# Design review: a minibinder against a ricin-type beta-trefoil lectin

The binder covers a loop-rich surface of a ricin-type beta-trefoil lectin protein from Streptomycetaceae. The loops present a tyrosine, two aspartates and several small polar and aliphatic residues, and neighboring strands add two tryptophans.

Target sequence: MTRTLSRIAATSAGLLLAAGTALITAPSASAITSGQQHNVASGKCLGIYGNVSDNGQDAIQWDCNGNADQNWDYTGVGGGYYQLKNGNGKCLGIWASTGVAIQWGCNGNADQKWYIDSSGGSAQLRNGADWNKCLTISGSGNGALAVLAGCNHQSNQLWY

Starting binder, 63 residues: MTEEELKILHELKEKFYPKLAAAKTEEQKKAVVAELKEVLKDYPNIEVVIKDNGMPHIVEAKQ

On the binder's first helix, His10 rests against target Thr98 and Val100, Lys13 forms a salt bridge with target Asp58, and Tyr17 meets target Tyr49. The binder's second strand also engages Tyr49, through Met55, Pro56 and His57.

All structures and binding outcomes here are computer predictions, not measurements. Each mutant is built from and compared with the incumbent, the best design so far. Substitutions always refer to the binder.

## The first helix and the neighboring strand

Glu14Leu/Tyr17Leu is predicted to hurt binding. Leu14 settles against target Leu145, which the glutamate only grazes, but binder Lys13 loses its own contact there. Leu17 still meets target Tyr49, though it may be a poor replacement for a broad aromatic ring. The starting design remains the incumbent.

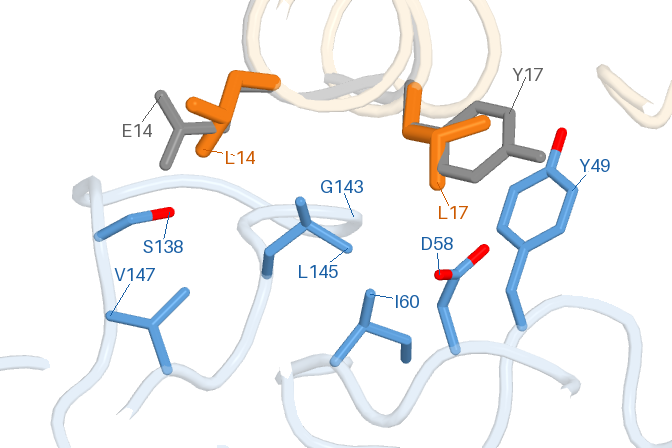
Tyr17Leu and Glu14Leu, with old side chains in gray, new ones in orange, and target residues including Tyr49 and Leu145 in blue. Each close-up shows one of several predicted models, with close polar atoms joined by dashes; the text counts only contacts that most of the models share.

Placed in the incumbent, Leu6Glu/Pro56Ala appears favorable to modelled binding. Leu6 only brushes target Trp95, Ser97 and Thr98, whereas Glu6 hydrogen-bonds to Ser97. Ala56 keeps proline's backbone hydrogen bond to target Tyr49. Pairing a carboxylate with a hydroxyl plausibly explains the gain, though neither substitution is tested alone. Both carry forward.

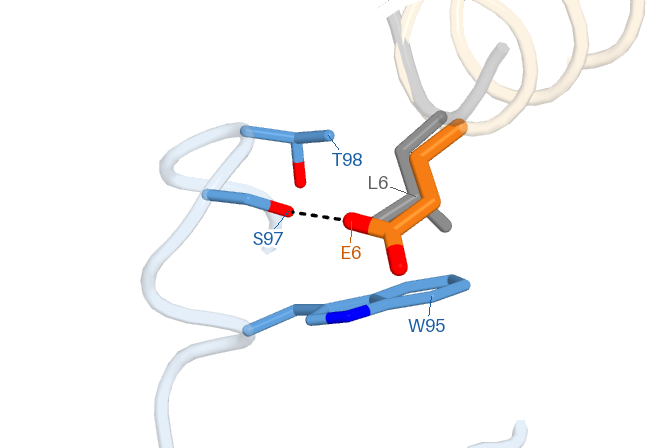
Leu6Glu beside target Trp95, Ser97 and Thr98.

The computed consequence of Glu6Met/Ala21Val is greatly weakened binding. Met6 trades the hydrogen bond to target Ser97 for packing against Trp95. Val21 adds target Tyr49 to alanine's contacts with Trp62 and Asn142, while binder His57 loses its packing against target Val52 and its hydrogen bond to target Gln57. The added nonpolar contact apparently cannot repay these losses.

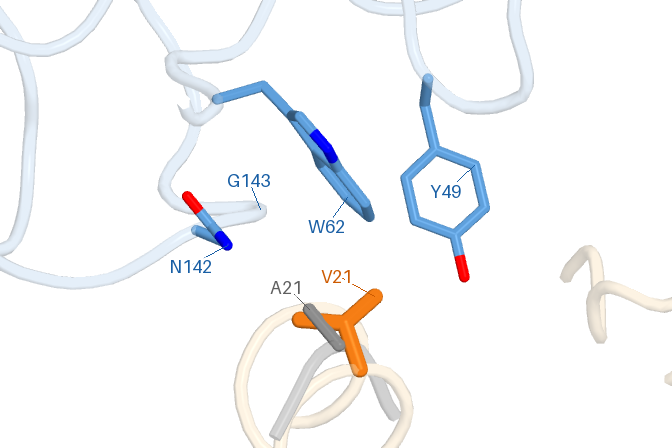
Ala21Val among target Tyr49, Trp62, Asn142 and Gly143.

With Glu6Asn/Glu14Tyr/Tyr17Gly/Ala56Leu present, the binder's hold is expected to loosen sharply. The mutant cannot be placed reliably, so its contacts are unknown. Gly17 removes the ring that meets target Tyr49 and may also destabilize the helix.

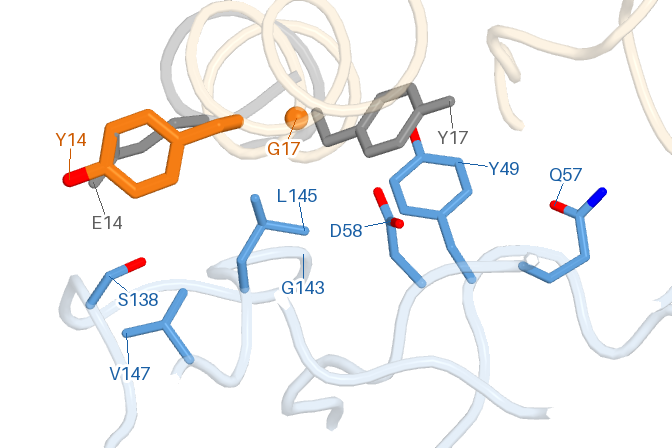
Tyr17Gly and Glu14Tyr near target Tyr49, Ser138 and Leu145.

Introducing Glu6Trp/Ala21His greatly decreases predicted affinity, and no dependable binding mode emerges. The glutamate that bonds to target Ser97 is gone, and histidine may crowd the space beside target Trp62 and Asn142.

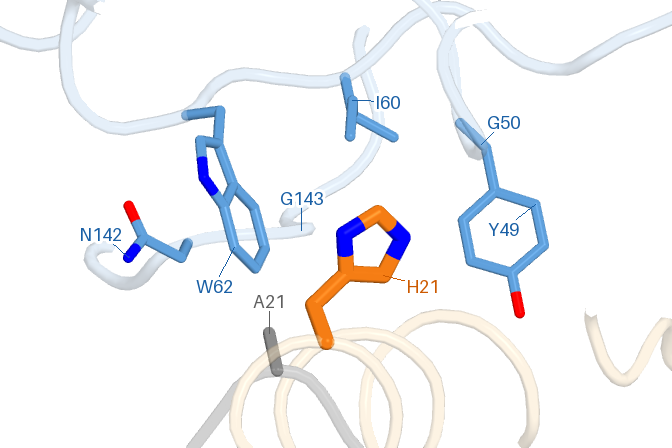
Ala21His with target Tyr49, Trp62 and Asn142.

The complex bearing His10Trp/Glu14Pro/Ala21Gly/His57Gly is modelled as far looser than the incumbent's, with uncertain geometry. Proline probably disrupts the helix, and Gly57 has no side chain to offer target Tyr49, Val52 or Gln57.

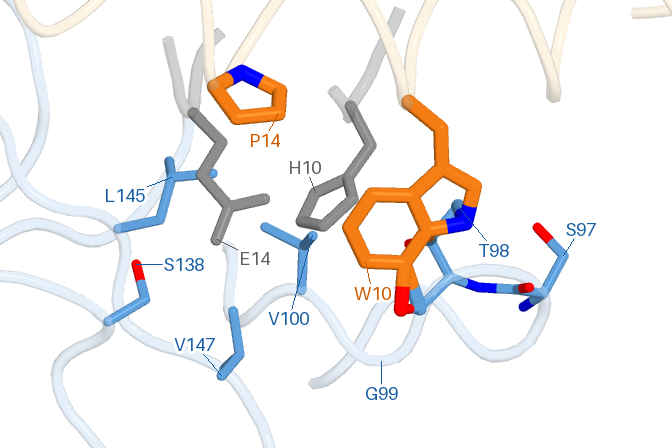
His10Trp and Glu14Pro facing target Thr98, Val100 and Leu145.

Glu6Ser/Lys13His/Glu14Ser/Tyr17Trp seems to hurt predicted binding severely. There is no trustworthy placement to inspect, but histidine, shorter than lysine and mostly neutral, is unlikely to sustain the salt bridge to target Asp58.

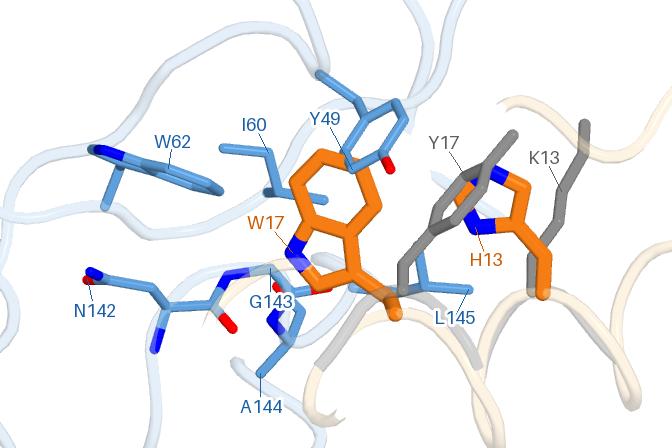
Tyr17Trp and Lys13His, overlaid on the incumbent's pose, near target Tyr49, Trp62 and Leu145.

In the incumbent, Glu14Pro/Leu20Phe/Met55Asn/His57Gly appears highly unfavorable to computed binding and leaves the binder's position unresolved. Proline again interrupts the helix. The strand also gives up His57 and the methionine that lies across target Tyr49, Gly50 and Trp62, so both binding elements may suffer.

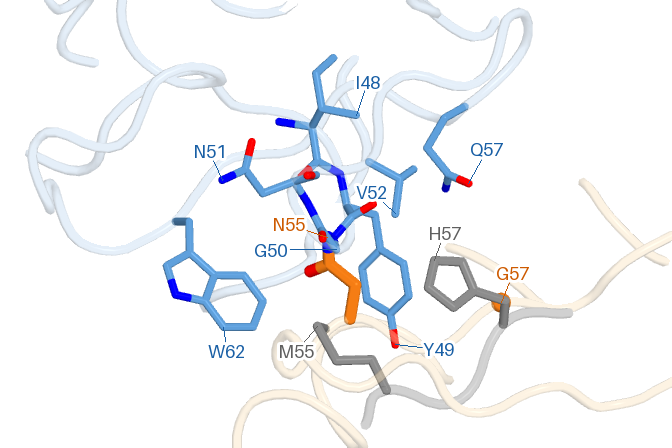
Met55Asn and His57Gly, overlaid on the incumbent's pose, beside target Tyr49, Gly50, Gln57 and Trp62.

The expected result of Glu6Gly/Lys13Ile/Tyr17Arg/Ala56Phe is much weaker binding. The new contacts cannot be assigned, but the side chains that partner target Ser97, Asp58 and Tyr49 from the helix are replaced together, which could account for the loss.

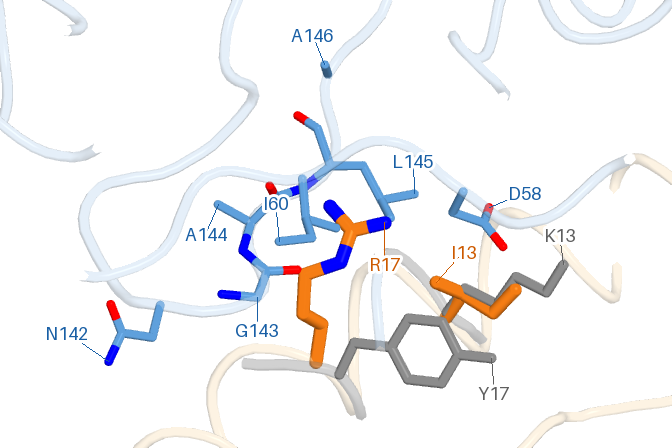
Tyr17Arg and Lys13Ile, overlaid on the incumbent's pose, near target Asp58, Ile60 and Leu145.

## Around target Tyr49, Asp54 and Thr98

Provided Lys7Gln/Glu14Leu/Ala21Gly/His57Tyr is present, the binder's hold is predicted to tighten. Tyr57 still leans on target Tyr49 and now hydrogen-bonds to its backbone, replacing histidine's contacts with target Val52 and Gln57. Leu14 gains packing against target Leu145. Gln7 stays peripheral, Gly21 only skims target Trp62 and Asn142, and binder Lys51 loses its salt bridge to target Asp54.

Tyr57 and Leu14 are the likeliest contributors, and all four substitutions carry forward. Leu14's presence here also suggests that Tyr17Leu is the liability in the first mutant.

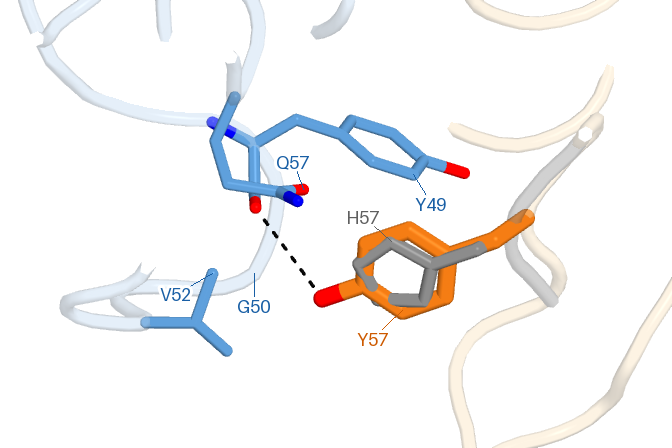
His57Tyr beside target Tyr49, Gly50, Val52 and Gln57.

Introducing His10Ala/Lys30Gln/Asn45Lys/Lys51Arg increases computed affinity. Arg51 restores the salt bridge to target Asp54 and lies against Val52, perhaps helped by its longer reach. Ala10 keeps contact with target Thr98 but gives up Val100, and binder Lys13 gains packing against target Leu145. Binder positions 30 and 45 have no persistent target contact before or after. All four substitutions join the incumbent.

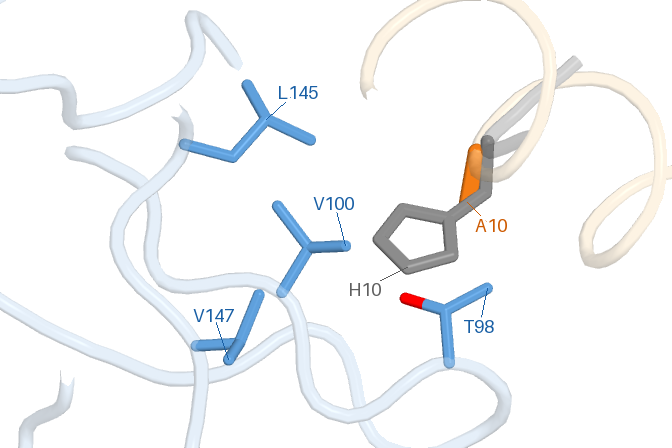
His10Ala facing target Thr98, Val100, Leu145 and Val147.

The complex bearing Ala10Trp/Pro18Lys/Ala56Val/Tyr57Leu is expected to be far looser than the incumbent's, and its arrangement is uncertain. Leucine cannot reproduce tyrosine's side-chain hydrogen bond to target Tyr49, and the proline that rests on target Gly143 is gone. Either could contribute, as could the bulk of Trp10.

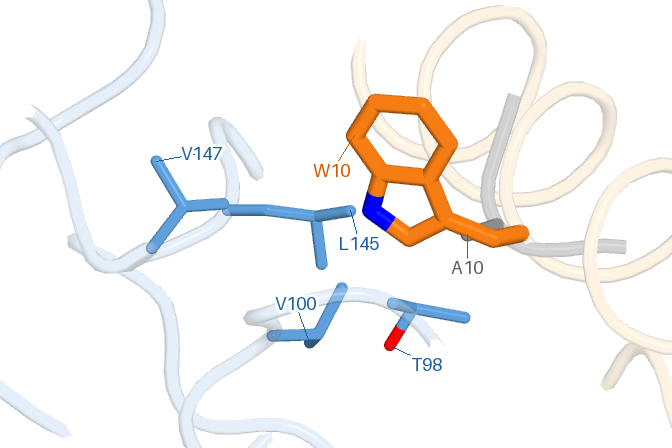
Ala10Trp near target Thr98, Val100, Leu145 and Val147.

Gln7Ala/Ala10Trp/Arg51Lys/Ala56Val is predicted to hurt binding badly. Trp10 reaches target Val100 as well as Thr98, and Val56 keeps the backbone bond to target Tyr49. However, Lys51 lets go of target Val52 and Asp54, and Ala7 makes no lasting contact. Binder Glu3 and Lys13 also lose their packing against target Ser97 and Leu145, respectively, as though the large indole props the helix away.

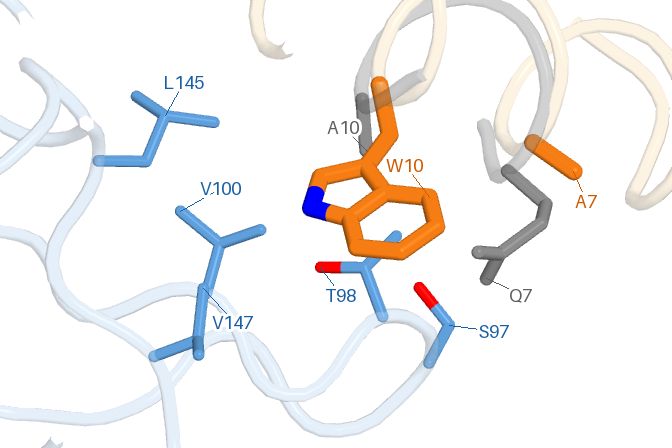
Ala10Trp and Gln7Ala beside target Ser97, Thr98 and Val100.

Added to the incumbent, Gln7Glu/Leu14Arg/Asn53Asp/Met55Glu looks strongly unfavorable to modelled binding, with no reliable fit to the target. It puts charges at two nonpolar contacts and replaces the asparagine that bonds to the backbone of target Gly50. The new carboxylates may also be repelled by a surface carrying Asp54 and Asp58.

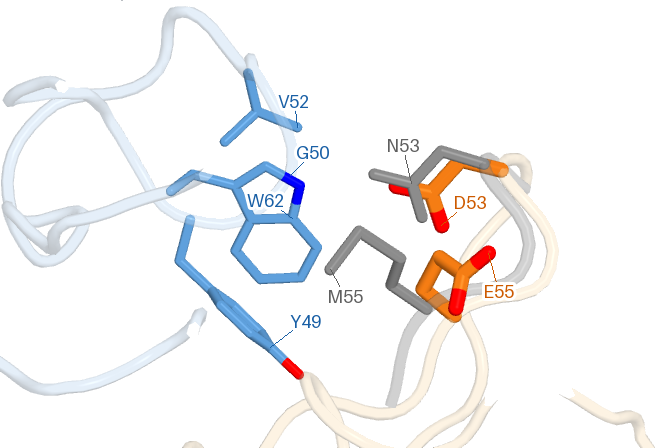
Met55Glu and Asn53Asp, overlaid on the incumbent's pose, near target Tyr49, Gly50, Val52 and Trp62.

The predicted consequence of Gln7Asn/Leu14Ser/Arg51Tyr/Tyr57Glu is a steep loss of binding. The docking is too uncertain to interpret, but Tyr51 cannot form a salt bridge with target Asp54, Ser14 offers target Leu145 little nonpolar surface, and Glu57 has no ring for target Tyr49.

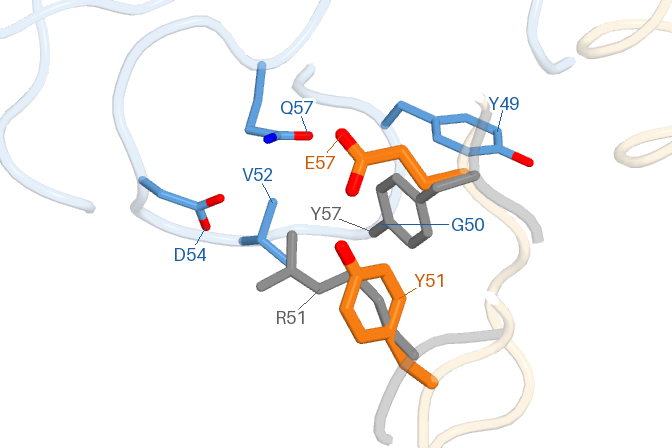
Tyr57Glu and Arg51Tyr, overlaid on the incumbent's pose, beside target Tyr49, Val52 and Asp54.

With Ala10Trp/Arg51Lys/Met55Glu/Tyr57Val present, the binder's hold is expected to loosen greatly. Glu55 retains target Gly50 but loses Tyr49 and Trp62, and Val57 touches Tyr49 without the hydrogen bond. Trp10 again adds target Val100 while binder Glu3 and Lys13 lose their packing against target Ser97 and Leu145. Binder Tyr17 gains contact with target Asp58. Here Lys51 keeps both of arginine's contacts, so the loss probably arises from the other substitutions.

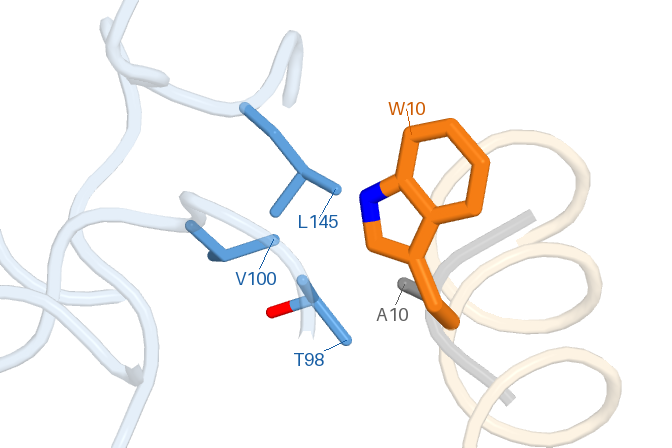
Ala10Trp with target Thr98, Val100 and Leu145.

## The whole interface

The best design is the incumbent established by His10Ala/Lys30Gln/Asn45Lys/Lys51Arg, which also carries Leu6Glu/Pro56Ala and Lys7Gln/Glu14Leu/Ala21Gly/His57Tyr. It is predicted to bind far better than the starting design, through a confidently modelled interface.

Final binder: MTEEEEQILAELKLKFYPKLGAAKTEEQKQAVVAELKEVLKDYPKIEVVIRDNGMAYIVEAKQ

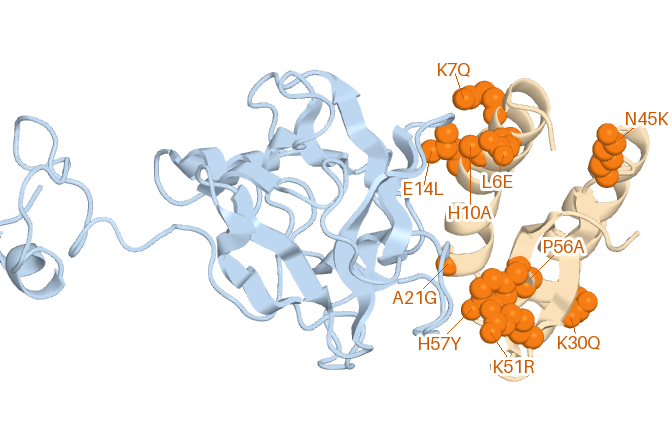
The final complex, with the target in pale blue, the binder in pale orange, and side chains that differ from the start as orange spheres.

Every mutant combines substitutions, so preferences at single positions are inferences. Around target Tyr49, the predictions favor aromatic and nonpolar packing from binder Tyr17, Met55 and Tyr57. Hydrogen bonds support this cluster: the backbone of Ala56 and the side chain of Tyr57 bond to Tyr49, and binder Asn53 bonds to target Gly50.

They also favor positive partners for the target's aspartates, with Lys13 at Asp58 and Arg51 at Asp54. Along the helix, Glu6 supplies hydrogen bonds to target Ser97 and, in the final design, Trp95. Leu14 covers target Leu145, Pro18 rests on target Gly143, and small residues suit binder positions 10 and 21.

The predictions argue against tryptophan at binder position 10, proline at 14, polar or acidic replacements for Met55, and branched or bulky side chains at 56. They disfavor added bulk when it comes at the cost of existing hydrogen bonds, salt bridges or packing.